How can a small protein hold on to a surface where greasy side chains lie among acidic and basic ones? Covering nonpolar groups is favorable, but a charge taken out of water needs a partner in return. This is the problem that the PqqA binding protein of Xanthomonas campestris pv. campestris poses for a 76-residue minibinder.

The target sequence, possibly one domain of the protein: MSTISRDSCPALRAGVRLQHDRARDQWVLLAPERVVELDDIALVVAQRYDGTQSLAQIAQTLAAEFDADASEIETDVIELTTTLHQKRLLRL

The starting binder: GMSEEEFYKLFDELSQNPNFKKIWDEHIKRYGKPKKKKKKKKKKKKKKGEEWGTGSFSDFEVSAEELKEIKRKIEQ

Co-folded model of the target and the binder:
């Protein structure tokens, strides 16, 4: 099992897409045979999974955007990414 | 199981139906798992309207079988 770290550069697995559910006004990760709901923070993180940015880089970008502590954001990003990876939604 | 294209079309169909939210909420209340939410961590910043208050990612996943059930309820 691959371990998520600040140096990981994840992307969505093939067949996983970020989708807006207009009826419920809810953003989701739409995967084969399942849907995972995202809150606002998870959405902004998931939009940046492009296979080329490390989680540290994503956290720095979000820290600038939210004018917030990059270290705290990095911890949260790693936690979220670990969860999504365990659900087999990401590739590294 | 359902093919990827069939599943995406199912979701697109449901997401465009104005009754989807109502039937979805009833289904989750009756048969679904309660959503667990972690306490949000907040940092006070002089920032208009937005803050990084960590919403914990909930363990809220919905299967194709649950979506098929909801479609049947909408169509009855």
């Amino acid at each position: 099992m691959s371990t998520i770290s600040r140096d990981s550069c994840p992307a969505l697995r093939a067949g996983v897409r970020l989708q807006h559910d207009r009826a419920r006004d809810q953003w989701v990760l739409l995967a084969p045979e399942r849907v995972v709901e995202l809150d606002d923070i998870a959405l902004v993180v998931a939009q940046r999974y492009d296979g080329t940015q490390s989680l540290a880089q994503i956290a720095q970008t979000l820290a600038a955007e939210f004018d917030a502590d990059a270290s705290e954001i990095e911890t949260d990003v790693i936690e979220l990414t670990t969860t999504l990876h365990q659900k087999r939604l990401l590739r590294l | 199981g359902m093919s990827e294209e069939e599943f995406y079309k199912l979701f697109d169909e449901l997401s465009q139906n104005p009754n989807f939210k109502k039937i979805w909420d009833e289904h989750i209340k009756r048969y679904g798992k309660p959503k667990k939410k972690k306490k949000k961590k907040k940092k006070k910043k002089k920032k208009k309207g937005e803050e990084w208050g960590t919403g914990s990612f909930s363990d809220f996943e919905v299967s194709a079988e649950e979506l098929k059930e909801i479609k049947r309820k909408i169509e009855q």

All structures here are computed, and each effect on binding is a model's judgment of the interface rather than a measurement. Every design is made from the running best. Target residues are called that, and all others belong to the binder.

What happens when the binder's long loop takes the substitutions E51A, T54N and S56H?

Prediction: The effect is neutral, and the starting binder remains the running best. Originally T54 rests against target D76, while E51 and S56 graze target F66 and D39, respectively. The new residues cannot be placed reliably, so contacts offer no explanation.

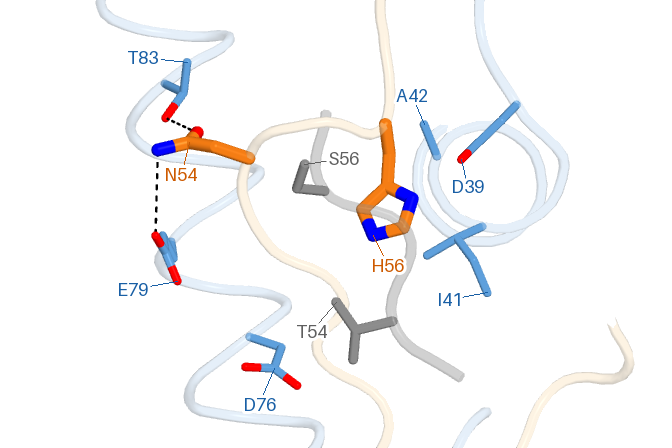
S56H and T54N near target D39, I41, D76 and E79, with old side chains gray, new ones orange and target residues blue. The close-ups each come from a single predicted structure, whose polar contacts are dashed; only those that persist from model to model count as bonds in the text.

What if two phenylalanines gain hydroxyls, through F11Y in the first helix and F60Y in the strand?

Prediction: The effect is large and positive, and both substitutions are carried forward. Y11 keeps the ring's contacts with target L30 and V35 and adds hydrogen bonds to target D21 and R24. Y60 still lies against target E37, while its backbone hydrogen bond moves from that residue to target V35. Tyrosine at 11 plausibly suits a border between nonpolar and charged surface, though neither substitution is tested alone.

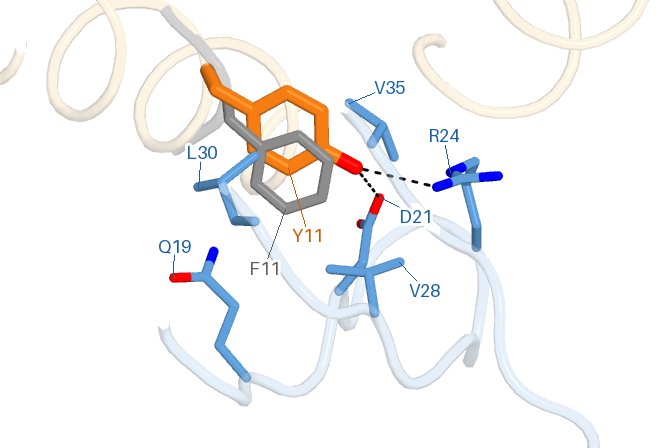
F11Y among target D21, R24, L30 and V35.

How does the binder respond to T54P in the loop with D59E in the strand?

Prediction: Little changes, and neither is kept. Proline, like threonine here, only brushes the target. E59 reproduces the salt bridges of D59 to target R34 and K87, suggesting that either acid can reach them.

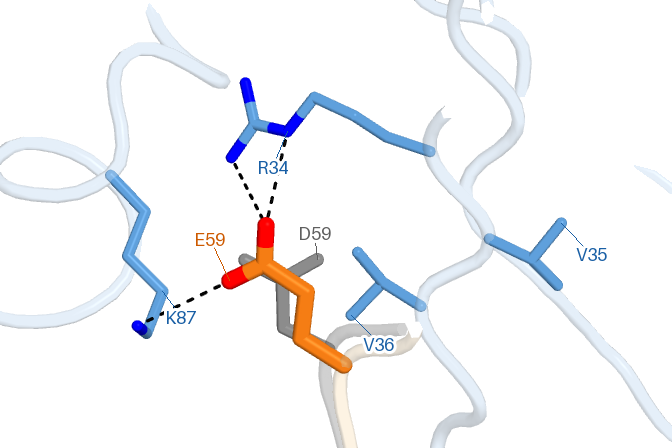
D59E beside target R34, V36 and K87.

Suppose T54P and D59E are joined by E50V in the loop?

Prediction: Again the effect is neutral, leaving the running best unchanged. Neither side chain at 50 finds a lasting partner. P54 now leans on target D76 and E59 preserves the salt bridges, without evident benefit.

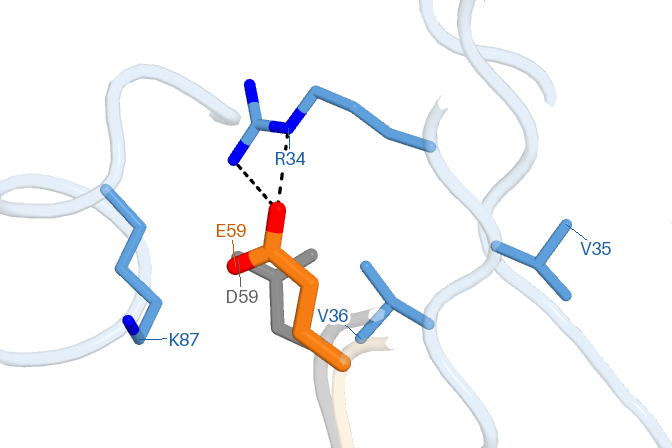
D59E with target R34, V35, V36 and K87.

What does removing a charge from the strand with E61N do?

Prediction: It has no appreciable effect and is set aside. E61 only skims target E33, and N61 skims target E33 and R34. The salt bridge from D59 to target K87 also disappears, so that pairing may be dispensable.

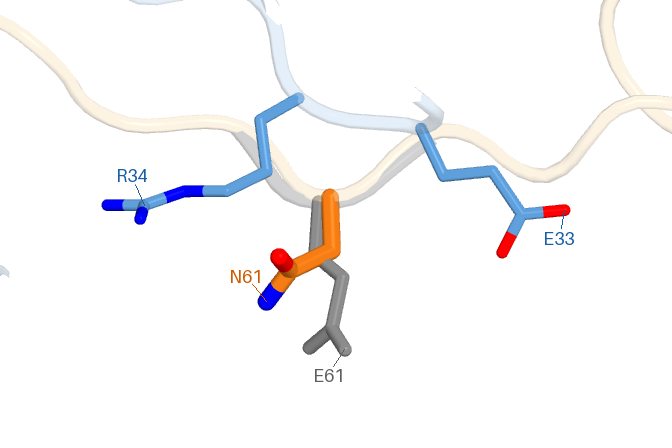
E61N next to target E33 and R34.

How does F7R in the first helix fare alongside G55M in the loop?

Prediction: The effect is negative, and both are dropped. F7 lies against target A31, P32 and E33, whereas R7 hydrogen-bonds to the backbone of target A31, P32 and R34. Neighboring Y8 loses contact with target A31 and P32. M55 fits against target I41, A42, D76 and L80, where glycine made little contact. The new hydrogen bonds may not repay the loss of an aromatic ring, but methionine could share the blame.

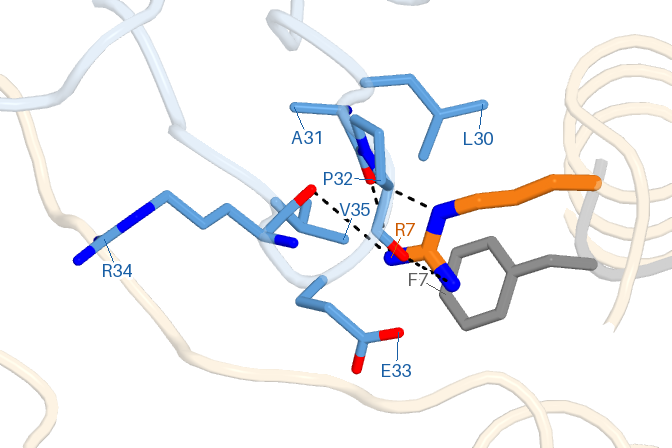
F7R along target L30 through V35.

What follows from K45A and E50V in the loop, plus S58V in the strand?

Prediction: The net effect is negligible, and none is retained. Position 45 has no stable contact either way, while V50 newly touches target F66. Position 58 keeps its hydrogen bond to target E37, a backbone pairing that either residue can supply.

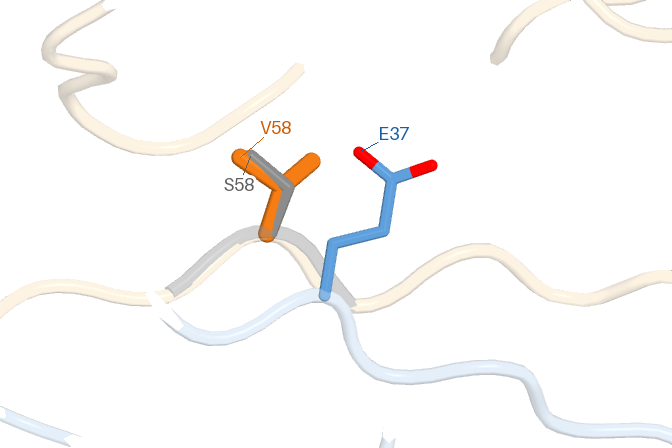
S58V beside target E37.

What about two loop alanines, K37A and G55A, together with D59E?

Prediction: This design comes out level, so the running best stands. Position 37 finds no steady partner, and E59 maintains the salt bridges. A55 sits more closely than glycine against target I41, A42 and L80, apparently adding too little to matter.

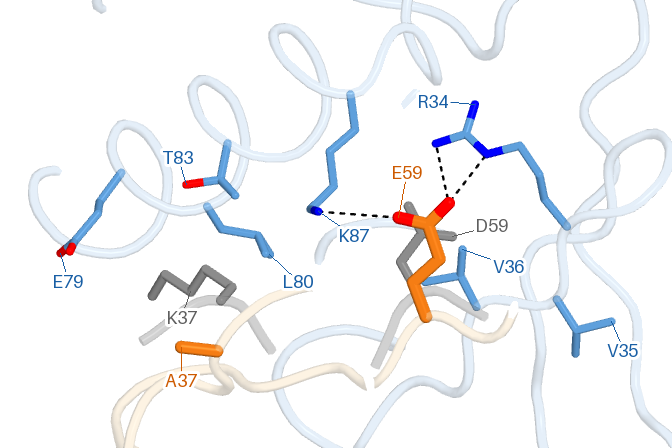
D59E and K37A with target R34, V36, E79, T83 and K87.

What if the strand takes F57N and D59P, and the following loop S63H?

Prediction: A strongly negative effect results, and the design is discarded. F57 covers a largely nonpolar patch formed by target V36, L38, L80, T83, L84 and K87, while N57 merely grazes target D39. P59 forfeits the salt bridges, H63 meets target R34, and the binder shifts position. Losing the ring is a likely cause, although proline, lacking a backbone NH, may also disturb the strand.

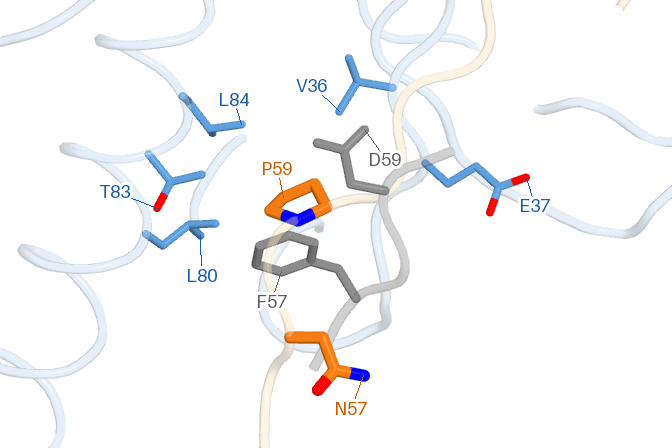
D59P and F57N near target V36, L80, T83 and L84, with the old binder laid onto the new pose.

How does Q16N in the first helix combine with S58V and D59E?

Prediction: The effect is slightly positive, and all three enter the running best. N16 lightly touches target R22, where Q16 had no steady partner, and neighboring S15 gains a backbone hydrogen bond to that arginine. V58 and E59 preserve the backbone pairing and salt bridges. Each has appeared in neutral designs, so the gain could come from N16 or from the combination.

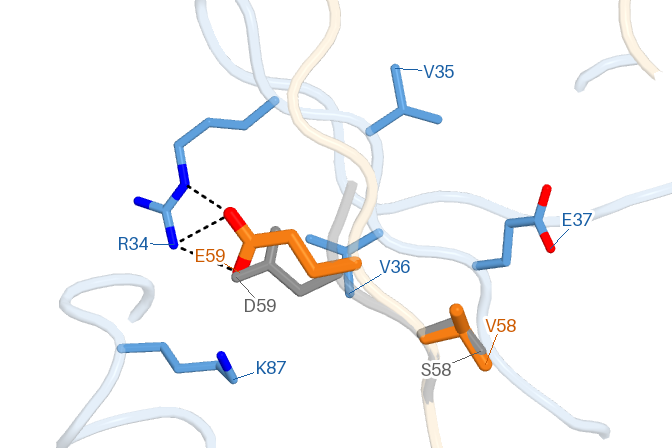
D59E and S58V alongside target R34, V36, E37 and K87.

What comes of F20H in the second helix with Y60E in the strand?

Prediction: Their joint effect is sharply negative, and neither is kept. F20 contacts target D21, A23 and R24, but H20 retains only the alanine. E60 forms a salt bridge with target R24 yet sits near the like charge of target E37, and K21 and W24 lose their contacts with target R24. Reduced aromatic packing and charge repulsion may both contribute.

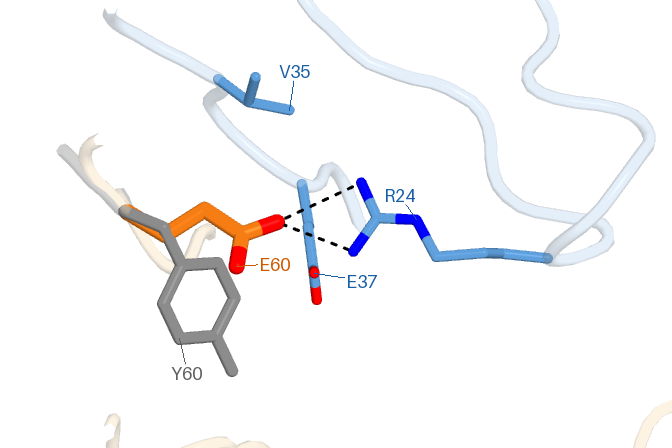
Y60E among target R24, V35 and E37.

Does K29A in the second helix make a difference?

Prediction: The effect is neutral, and lysine stays. Neither residue contacts the target consistently, which probably explains the indifference.

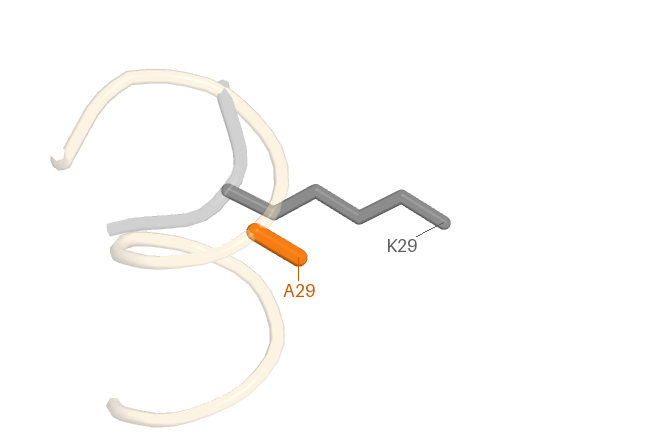
K29A, with no target residue close enough to be drawn.

And S56V, just before the strand?

Prediction: Modelled binding is essentially unchanged, so serine remains. Valine gives up the side-chain hydrogen bond to target D39 but keeps those made through the backbone, suggesting that the hydroxyl is optional.

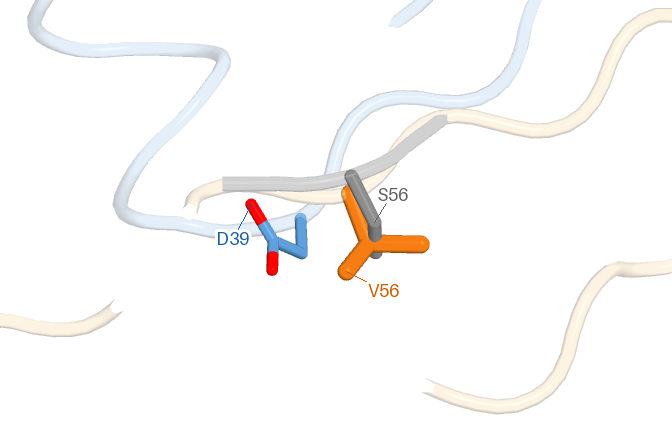
S56V beside target D39.

What happens with W24R in the second helix and S56Y in the loop?

Prediction: The effect is negative by a wide margin, and both are rejected. Binder W24 lies against target R24 and V35. Its replacement forms a salt bridge with target E37 but brings positive charge close to target R24. Y56 keeps only part of the hydrogen bonding to target D39, the binder moves, and Y11 loses its hydrogen bond to target D21. Repulsion, the missing ring or bulk at 56 could each be responsible.

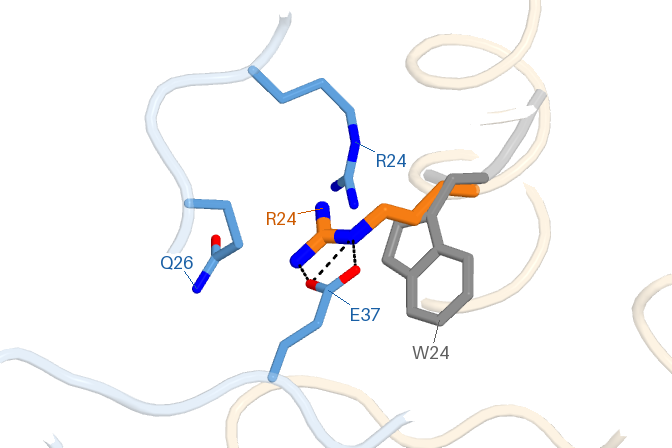
Binder W24R near target R24, Q26 and E37, with the old binder superimposed on the new pose.

How does S56R in the loop fare with E59F and Y60I in the strand?

Prediction: A large negative effect leaves the running best in place. R56 trades hydrogen bonds to target D39 for a salt bridge with target E79. F59 abandons the salt bridges and covers much of the patch that F57 occupies in the running best, while the backbone of 60 switches from target V35 to target E37. The binder is displaced, perhaps because a competing phenylalanine draws the strand out of register.

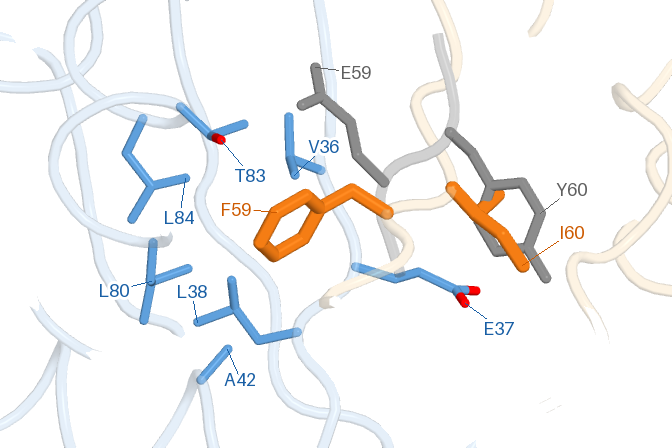
E59F and Y60I near target V36, E37, L38 and L80, with the old binder overlaid on the new pose.

What does a larger ring in the first helix, F7W, do on its own?

Prediction: It has a small positive effect and is adopted. In the running best, F7 touches target P32 and E33. W7 keeps both and also reaches target L30 and V35, so broader nonpolar coverage probably explains the gain.

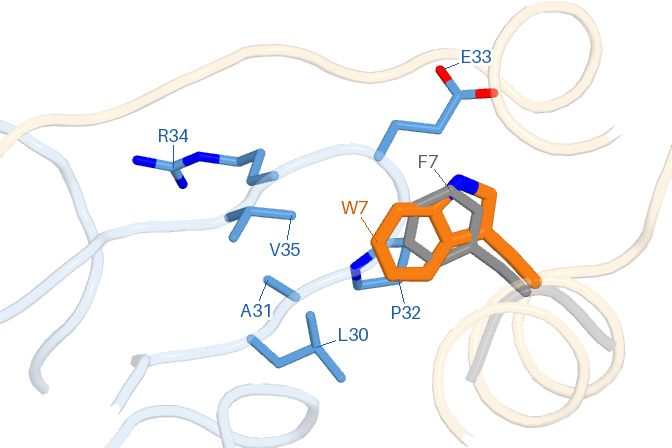
F7W against target L30, P32, E33 and V35.

The best design overall carries F7W, F11Y, Q16N, S58V, D59E and F60Y. It is predicted to bind far better than the start, with a confidently modelled interface.

Its sequence: GMSEEEWYKLYDELSNNPNFKKIWDEHIKRYGKPKKKKKKKKKKKKKKGEEWGTGSFVEYEVSAEELKEIKRKIEQ

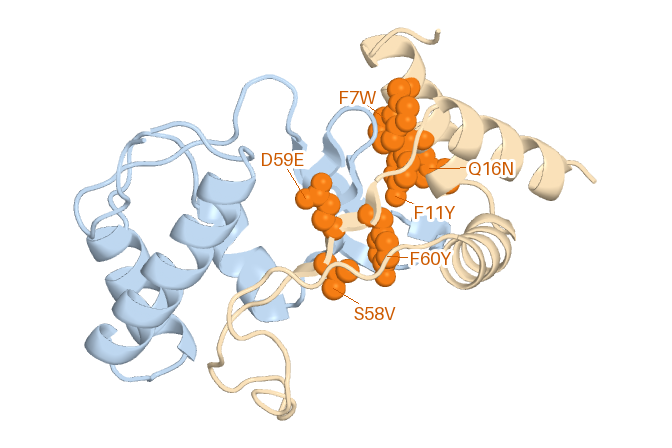
The whole final complex, with the target pale blue, the binder pale orange and side chains that differ from the start as orange spheres.

What, then, does this target want? The predictions favor aromatic residues on the binder's helices: tryptophan at 7 over target L30 and V35, tyrosine at 11 bonding to target D21 and R24, and F20 and W24 against that same arginine. Y8 near target R17 and L30, and W52 near target I41, L62 and F66, also make extensive contacts, though neither is varied.

Along target E33 to D39, the predictions favor a binder strand paired through its backbone, with a small residue at 56, phenylalanine at 57 in the nonpolar patch, an acid at 59 facing target R34 and K87, and tyrosine at 60. They show little return from the loop substitutions at 37, 45, 50, 51 and 54. Above all, they argue against replacing interface aromatics with charged, polar or smaller residues. Every design with a negative predicted effect does so, albeit alongside other substitutions, and new salt bridges do not make up the loss.